Editing a nanobody against Msed_1787

The target is the UPF0201 protein Msed_1787 from Metallosphaera sedula: MTRIVVTAEIRPSEDEDKVKVAVANFFSFKSSKVEEGKYRLFVAESDTLSSLSKFHRVLREERILDAARKYLRRGIEGDRLTFMIHKQAAYVGKITFVDSENESPLGPITYTVFHRDLEAVVDWLAPRTSRGRPLWDNPMPED

The starting nanobody, numbered sequentially rather than by an antibody scheme: QVQLVESGGGMVQPGGSLRLSCAASGFLVSESFMSWVRRAPGKGPEWVSYIVPGGDEIIYADSVKGRFTISRDNAKNTLYLQMNSLKPEDTALYYCARAEFGVFRVKIYWGQGTQVTVSS

Backbone model:
Amino acid sequence: MTRIVVTAEIRPSEDEDKVKVAVANFFSFKSSKVEEGKYRLFVAESDTLSSLSKFHRVLREERILDAARKYLRRGIEGDRLTFMIHKQAAYVGKITFVDSENESPLGPITYTVFHRDLEAVVDWLAPRTSRGRPLWDNPMPED
Amino acid sequence: QVQLVESGGGMVQPGGSLRLSCAASGFLVSESFMSWVRRAPGKGPEWVSYIVPGGDEIIYADSVKGRFTISRDNAKNTLYLQMNSLKPEDTALYYCARAEFGVFRVKIYWGQGTQVTVSS
């Protein structure tokens, strides 16, 4: 069963609406909430892979599939795929993967993807390439 | 080649003001993700402020919001940090930085830094 959770901190100096824009640029969520903690946390959720369609498209437009594939495959652990992107870069429409929370000032955007076939999800998002072009356009897996 | 040269540091009493400058060459400040980063004695780097390309988003660290102002002069290709109401905890080596967002990790180009010392 597909479940996607995307989170981003809302630091006191940040405009909540701009944090939402940064998340929405690469995730078409169905529902969201703000959780309390050390920092407020924006939590967006979806139950369909189609919520990642903008992410999928931008990876191709920026011709970053080879690097993205390497990073995404590292994020598969058990029943979930986890990865982080730079929040400020996301606000301006760029995908930049980060390894740690400290590589994105004011915190990263964190994705957690649950799916029965995470290898197929990665193959869909970031297939193998030749000269920067996908060798095969894998279809979006079933939810 | 990318070059960043900071200036304007010095010693100041608490409550005082300083204006830092960063002269840039080899790229356009107006089209770049520019930031100020500081390193206090015995501590790691702390992001102080960002200005995004085009300038429509300016972000400050919580600790400096309301006291510091980042700005730029595109004609002079220069980044500024106006620092008001300075506190002893603002004592640090201040760097001008250009962030280059690649696919993986952010590449940062640094200047040499300019020392700010706030002593009571």

Every structure and binding effect here is computed, not measured.

What happens if the binder's CDR3 takes A99S and V106A?

Prediction: The variant ranks about level with the start, which remains the running best. One edit adds a hydroxyl and the other trims a hydrophobic side chain, but neither design has a reliable pose from which to read contacts.

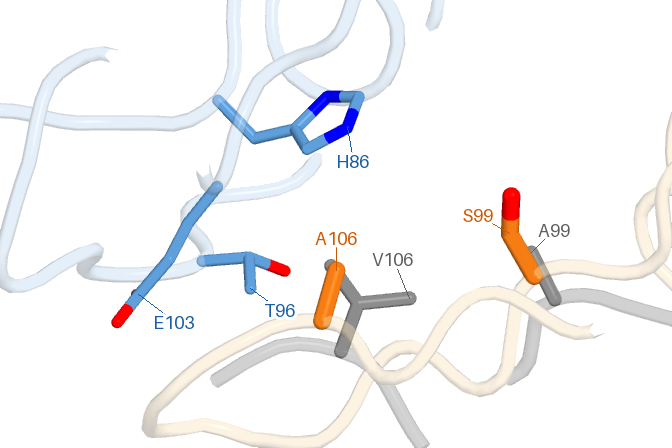
Binder edits V106A and A99S are shown with target H86, T96 and E103, with old side chains gray, new ones orange and target residues blue. These views use one predicted model apiece and draw its polar contacts as dashes; some don't hold up in repeat predictions, and the text doesn't count them.

How about F33H in CDR1, with G102K and R105G in CDR3?

Prediction: Predicted affinity is lower. A ring becomes more polar, while a positive charge and a flexible glycine trade places. With no dependable pose, the cause stays open.

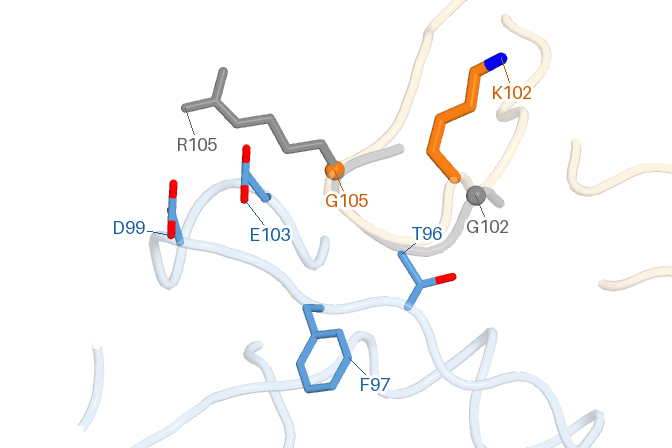
Binder edits R105G and G102K appear with target T96, F97, D99 and E103.

What do V52N and E57N in CDR2 do alongside F101L and V103I in CDR3?

Prediction: This is a poorer predicted binder than the start. CDR2 gains neutral amides and CDR3 has its hydrophobic side chains reshaped, but no trustworthy contacts explain the drop.

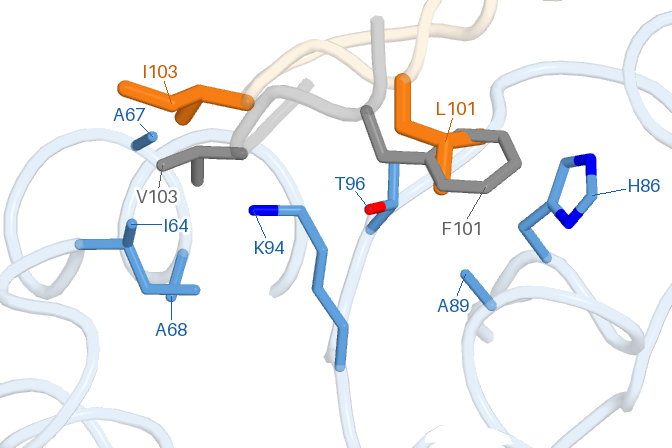
Binder edits V103I and F101L appear with target I64, A67, H86, A89 and K94.

What if each loop takes an edit, with F33M, I59S and V103T?

Prediction: The set is predicted to be tolerated, without gain. A flexible chain replaces a ring and two hydrophobic positions acquire hydroxyls, yet the binder's placement stays uncertain.

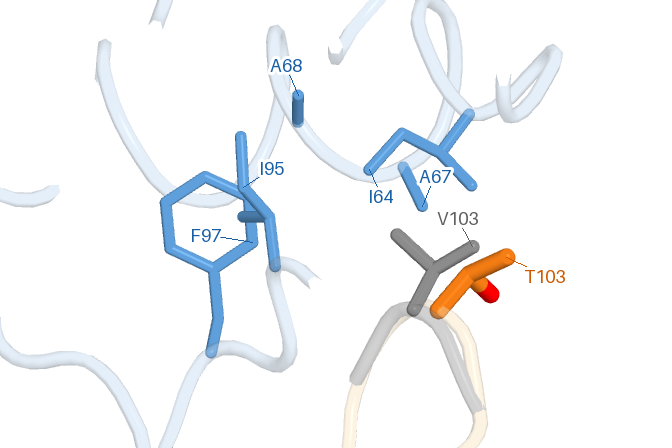
Binder edit V103T appears with target I64, A67, A68, I95 and F97.

How does the binder fare with Y50L, F101N, F104E and V106T?

Prediction: It is predicted to bind worse than the start. Removing three aromatic rings may cost surface that could be buried, though there is no reliable complex to support that inference.

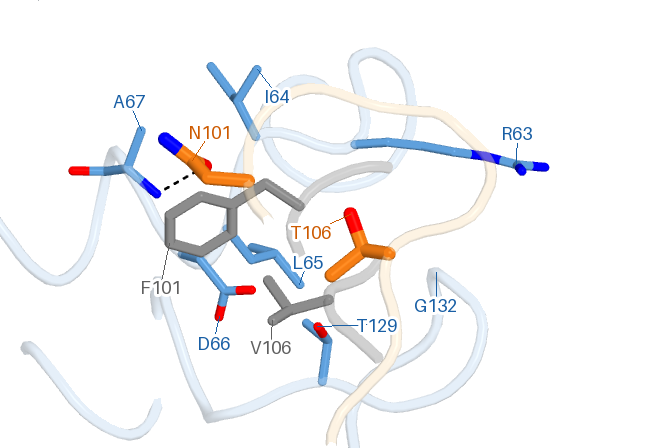
Binder edits F101N and V106T, with the old binder laid onto the new pose, appear with target R63, I64, L65, D66 and A67.

What comes of pairing D56Y with F104I?

Prediction: Predicted affinity is essentially unchanged. CDR2 gains a ring in place of a charge, CDR3 loses a ring, and the pose remains unresolved.

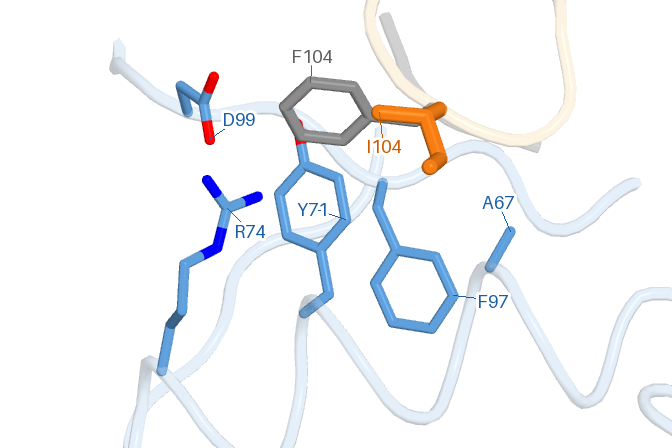
Binder edit F104I appears with target A67, Y71, R74, F97 and D99.

Do V29I, V52I and I108V make a difference?

Prediction: The variant ranks alongside the start. Each edit adds or removes just one carbon on a branched hydrophobic side chain, and no clear binding mode emerges.

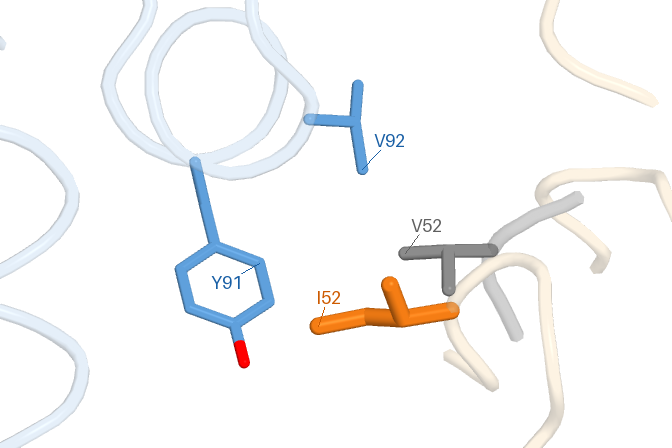
Binder edit V52I appears with target Y91 and V92.

Where do F33H, G102R, F104L and I108T take the design?

Prediction: Together they are predicted to be damaging. Both variants containing F33H have now fallen behind, which may point to a need for a hydrophobic side chain there, but the edit is never alone and the geometry is too uncertain to say.

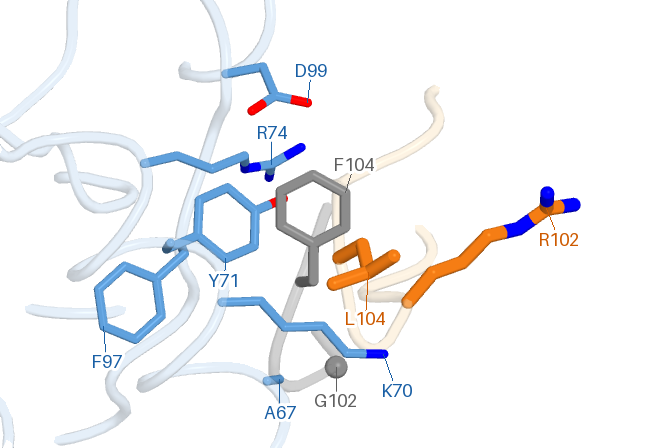
Binder edits F104L and G102R appear with target A67, K70, Y71, R74, F97 and D99.

What about V52I with R105G?

Prediction: It is neither a better nor a poorer predicted binder, so the start is still the running best. Losing the arginine has no evident net cost here, although neither design docks convincingly.

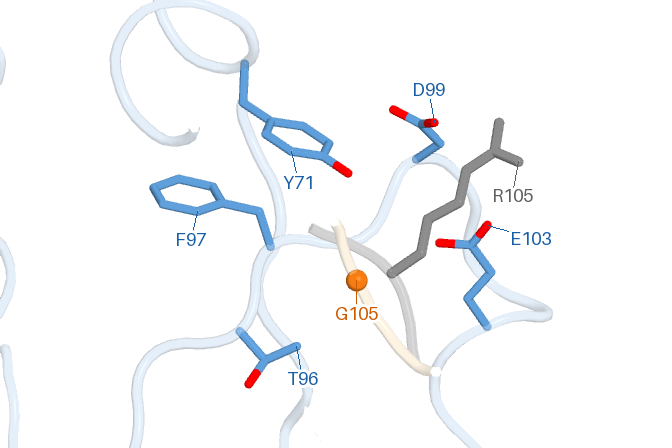
Binder edit R105G appears with target Y71, T96, F97, D99 and E103.

What follows from G102R, F104Y and R105K, all in CDR3?

Prediction: Predicted affinity is higher, and this variant becomes the running best. Where the start had no settled pose, there are now contacts to read. Binder R102 makes a backbone hydrogen bond to target T96. Binder Y104 lies against target Y71 and D99 and hydrogen-bonds to target R74 and D99, something phenylalanine's side chain cannot do.

Binder K105 pairs its backbone with that of target F97, rests against target E103, and forms salt bridges with both D99 and E103. A hydroxyl-bearing ring and a positive charge plausibly suit this partly aromatic, partly acidic patch, though the credit belongs to all three edits together.

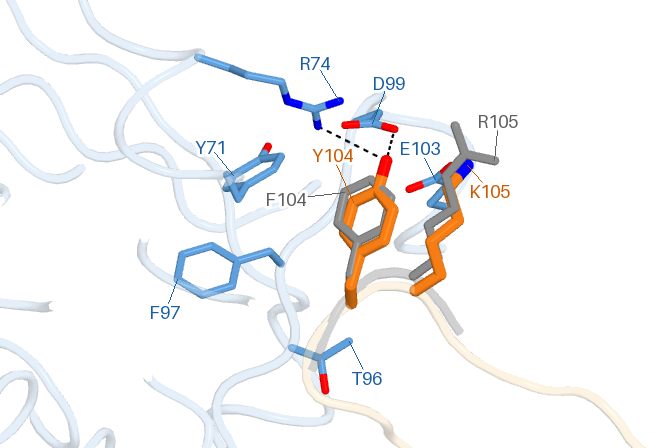
Binder edits R105K and F104Y appear with target Y71, R74, F97, D99 and E103.

With those edits carried forward, what do D56N, F101L and V106P do?

Prediction: They are predicted to be tolerated, and the running best stands. Binder N56 keeps the backbone hydrogen bond to target K18 but loses the aspartate's hydrogen bond and packing with target Y91. Binder L101 still meets target A89 and K94 but gives up H86, while binder P106 touches target T96 as well as the H86 that valine reached.

Elsewhere, binder E57 gains a salt bridge to target K18 and escapes the like charge of target E14. Binder Y50 gains contact with target P105 but loses target L106 and its hydrogen bond to target Q88. The gains and losses may simply cancel.

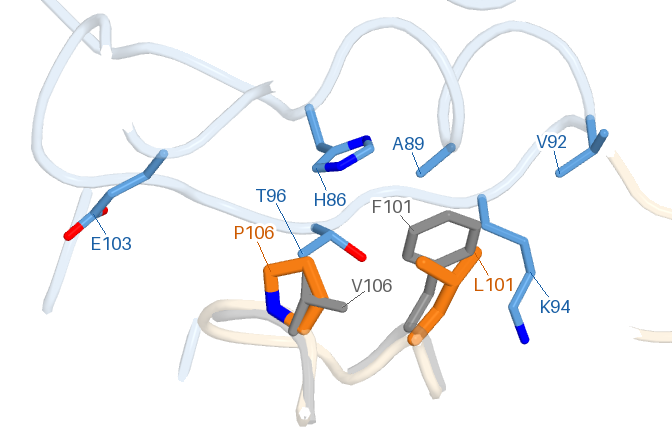
Binder edits F101L and V106P appear with target H86, A89, K94 and T96.

How does CDR2 respond to Y50M, V52R and D56Y?

Prediction: The variant ranks far lower than the running best, and its pose is no longer reliable. Before the edits, binder Y50 hydrogen-bonds to target Q88 and leans on Q88 and L106, binder V52 grazes target V92, and binder D56 bonds to target K18 and Y91. A long, charged arginine may fit badly beside a valine, and the other edits may break useful hydrogen bonds, but these effects cannot be separated.

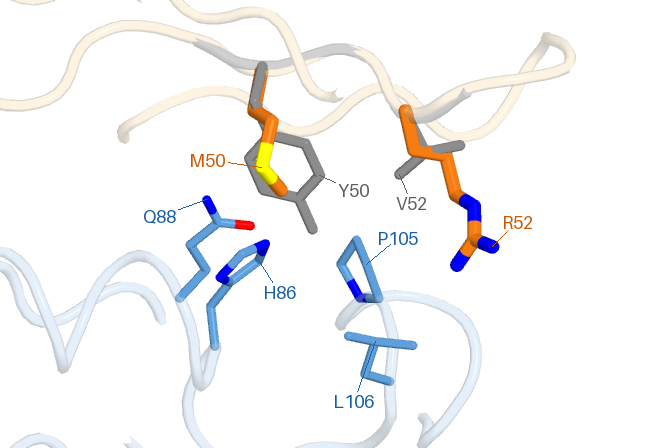
Binder edits Y50M and V52R, with the old binder laid onto the new pose, appear with target H86, Q88, P105 and L106.

What if the edits are Y50Q and F101L?

Prediction: This is a far better predicted binder, and it becomes the running best. Yet both edited positions touch less. Binder Q50 only brushes target Q88 and P105, without tyrosine's hydrogen bond, and binder L101 keeps target A89 while losing H86 and K94.

Other contacts shift too. Binder E57 moves its packing from target K18 to Y91, binder I59 moves from target S13 to Q88, and binder Y60 settles against target S13. Smaller side chains may let the binder seat differently, but the contacts do not explain so large a gain. F101L has appeared before without a net benefit, which hints at Y50Q without isolating it.

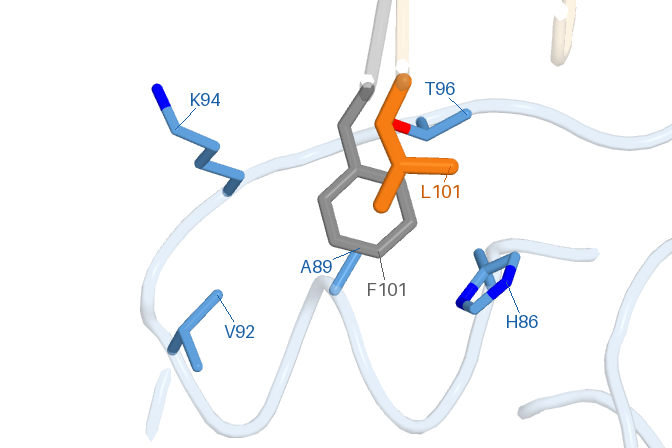
Binder edit F101L appears with target H86, A89, V92, K94 and T96.

Building on that pair, what is the effect of F33W, Q50S, E57S and L101W?

Prediction: The variant is predicted to bind far worse, and it cannot be placed with confidence. In the running best, binder F33 sits against target Q88, A89 and V92, and binder L101 also meets A89. Two tryptophans may crowd that stretch of helix. The serines may also be too short to preserve binder Q50's light contacts or binder E57's packing against target Y91.

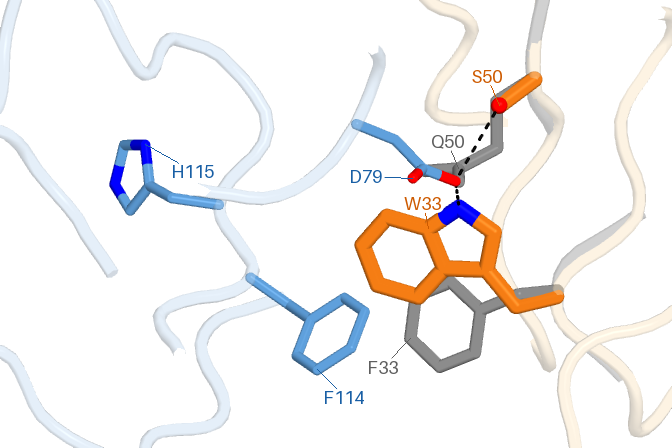
Binder edits F33W and Q50S, with the old binder laid onto the new pose, appear with target D79, F114 and H115.

What do V29I, S32Y, E57L and V106P bring?

Prediction: The combination is predicted to be advantageous and becomes the running best. Binder positions 29 and 32, in CDR1, make no lasting target contact before or after. Binder E57 held a negative charge near target E14, whereas L57 removes that likely repulsion and nestles against target K18 and Q88 as well as Y91.

Binder V106 only skimmed target H86, T96 and E103, while P106 sits more fully against H86 and T96 and may stiffen CDR3. V106P brought no net gain in its earlier company, so the leucine is a tempting explanation, but no variant tests it alone.

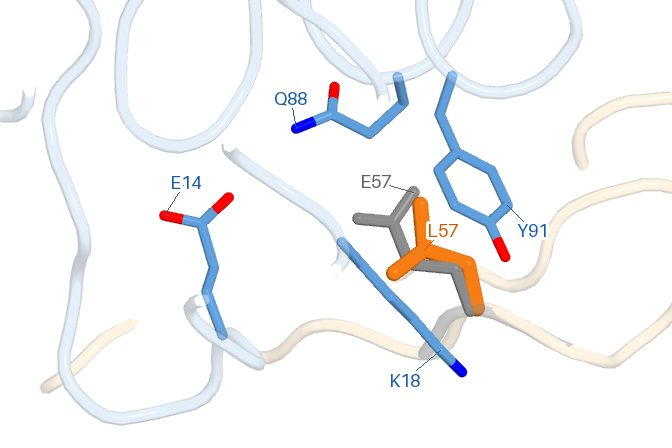
Binder edit E57L appears with target E14, K18, Q88 and Y91.

This variant is the best overall and is predicted to bind far better than the start. It carries V29I, S32Y, Y50Q, E57L, F101L, G102R, F104Y, R105K and V106P: QVQLVESGGGMVQPGGSLRLSCAASGFLISEYFMSWVRRAPGKGPEWVSQIVPGGDLIIYADSVKGRFTISRDNAKNTLYLQMNSLKPEDTALYYCARAELRVYKPKIYWGQGTQVTVSS

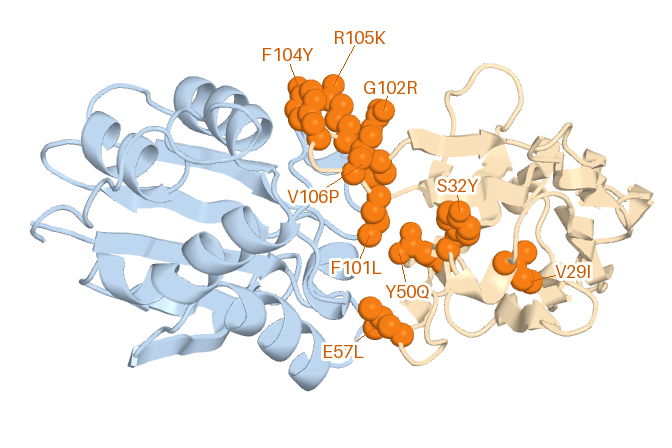
The whole final complex shows the target in pale blue and the binder in pale orange, with side chains that differ from the start as orange spheres.

So what does this target want from a binder? The predictions favor a CDR3 that runs along target T96 and F97, with binder R102, V103 and K105 supplying backbone hydrogen bonds. Around these, they favor a small hydrophobic V103 against target I64, A67 and F97, a hydrogen-bonding aromatic Y104 by target Y71 and D99, and a positive K105 by target D99 and E103. Nonpolar residues flank this stretch, with binder L101 on target A89 and K94 and binder P106 on target H86 and T96.

Around target Q88, Y91 and V92, the predictions favor hydrophobic binder residues F33, V52, L57 and I59, with binder D56 hydrogen-bonding to target K18 and Y91. The framework takes part too: binder W47 covers target P105 and L106, binder Y60 and K65 meet target S13, and binder D62 forms a salt bridge with target R11.

What to avoid is inferred from grouped edits, so it is less certain. The predictions lean against an acidic side chain near target E14, polar or charged replacements for binder V52, histidine at binder position 33, and tryptophans at both binder positions 33 and 101.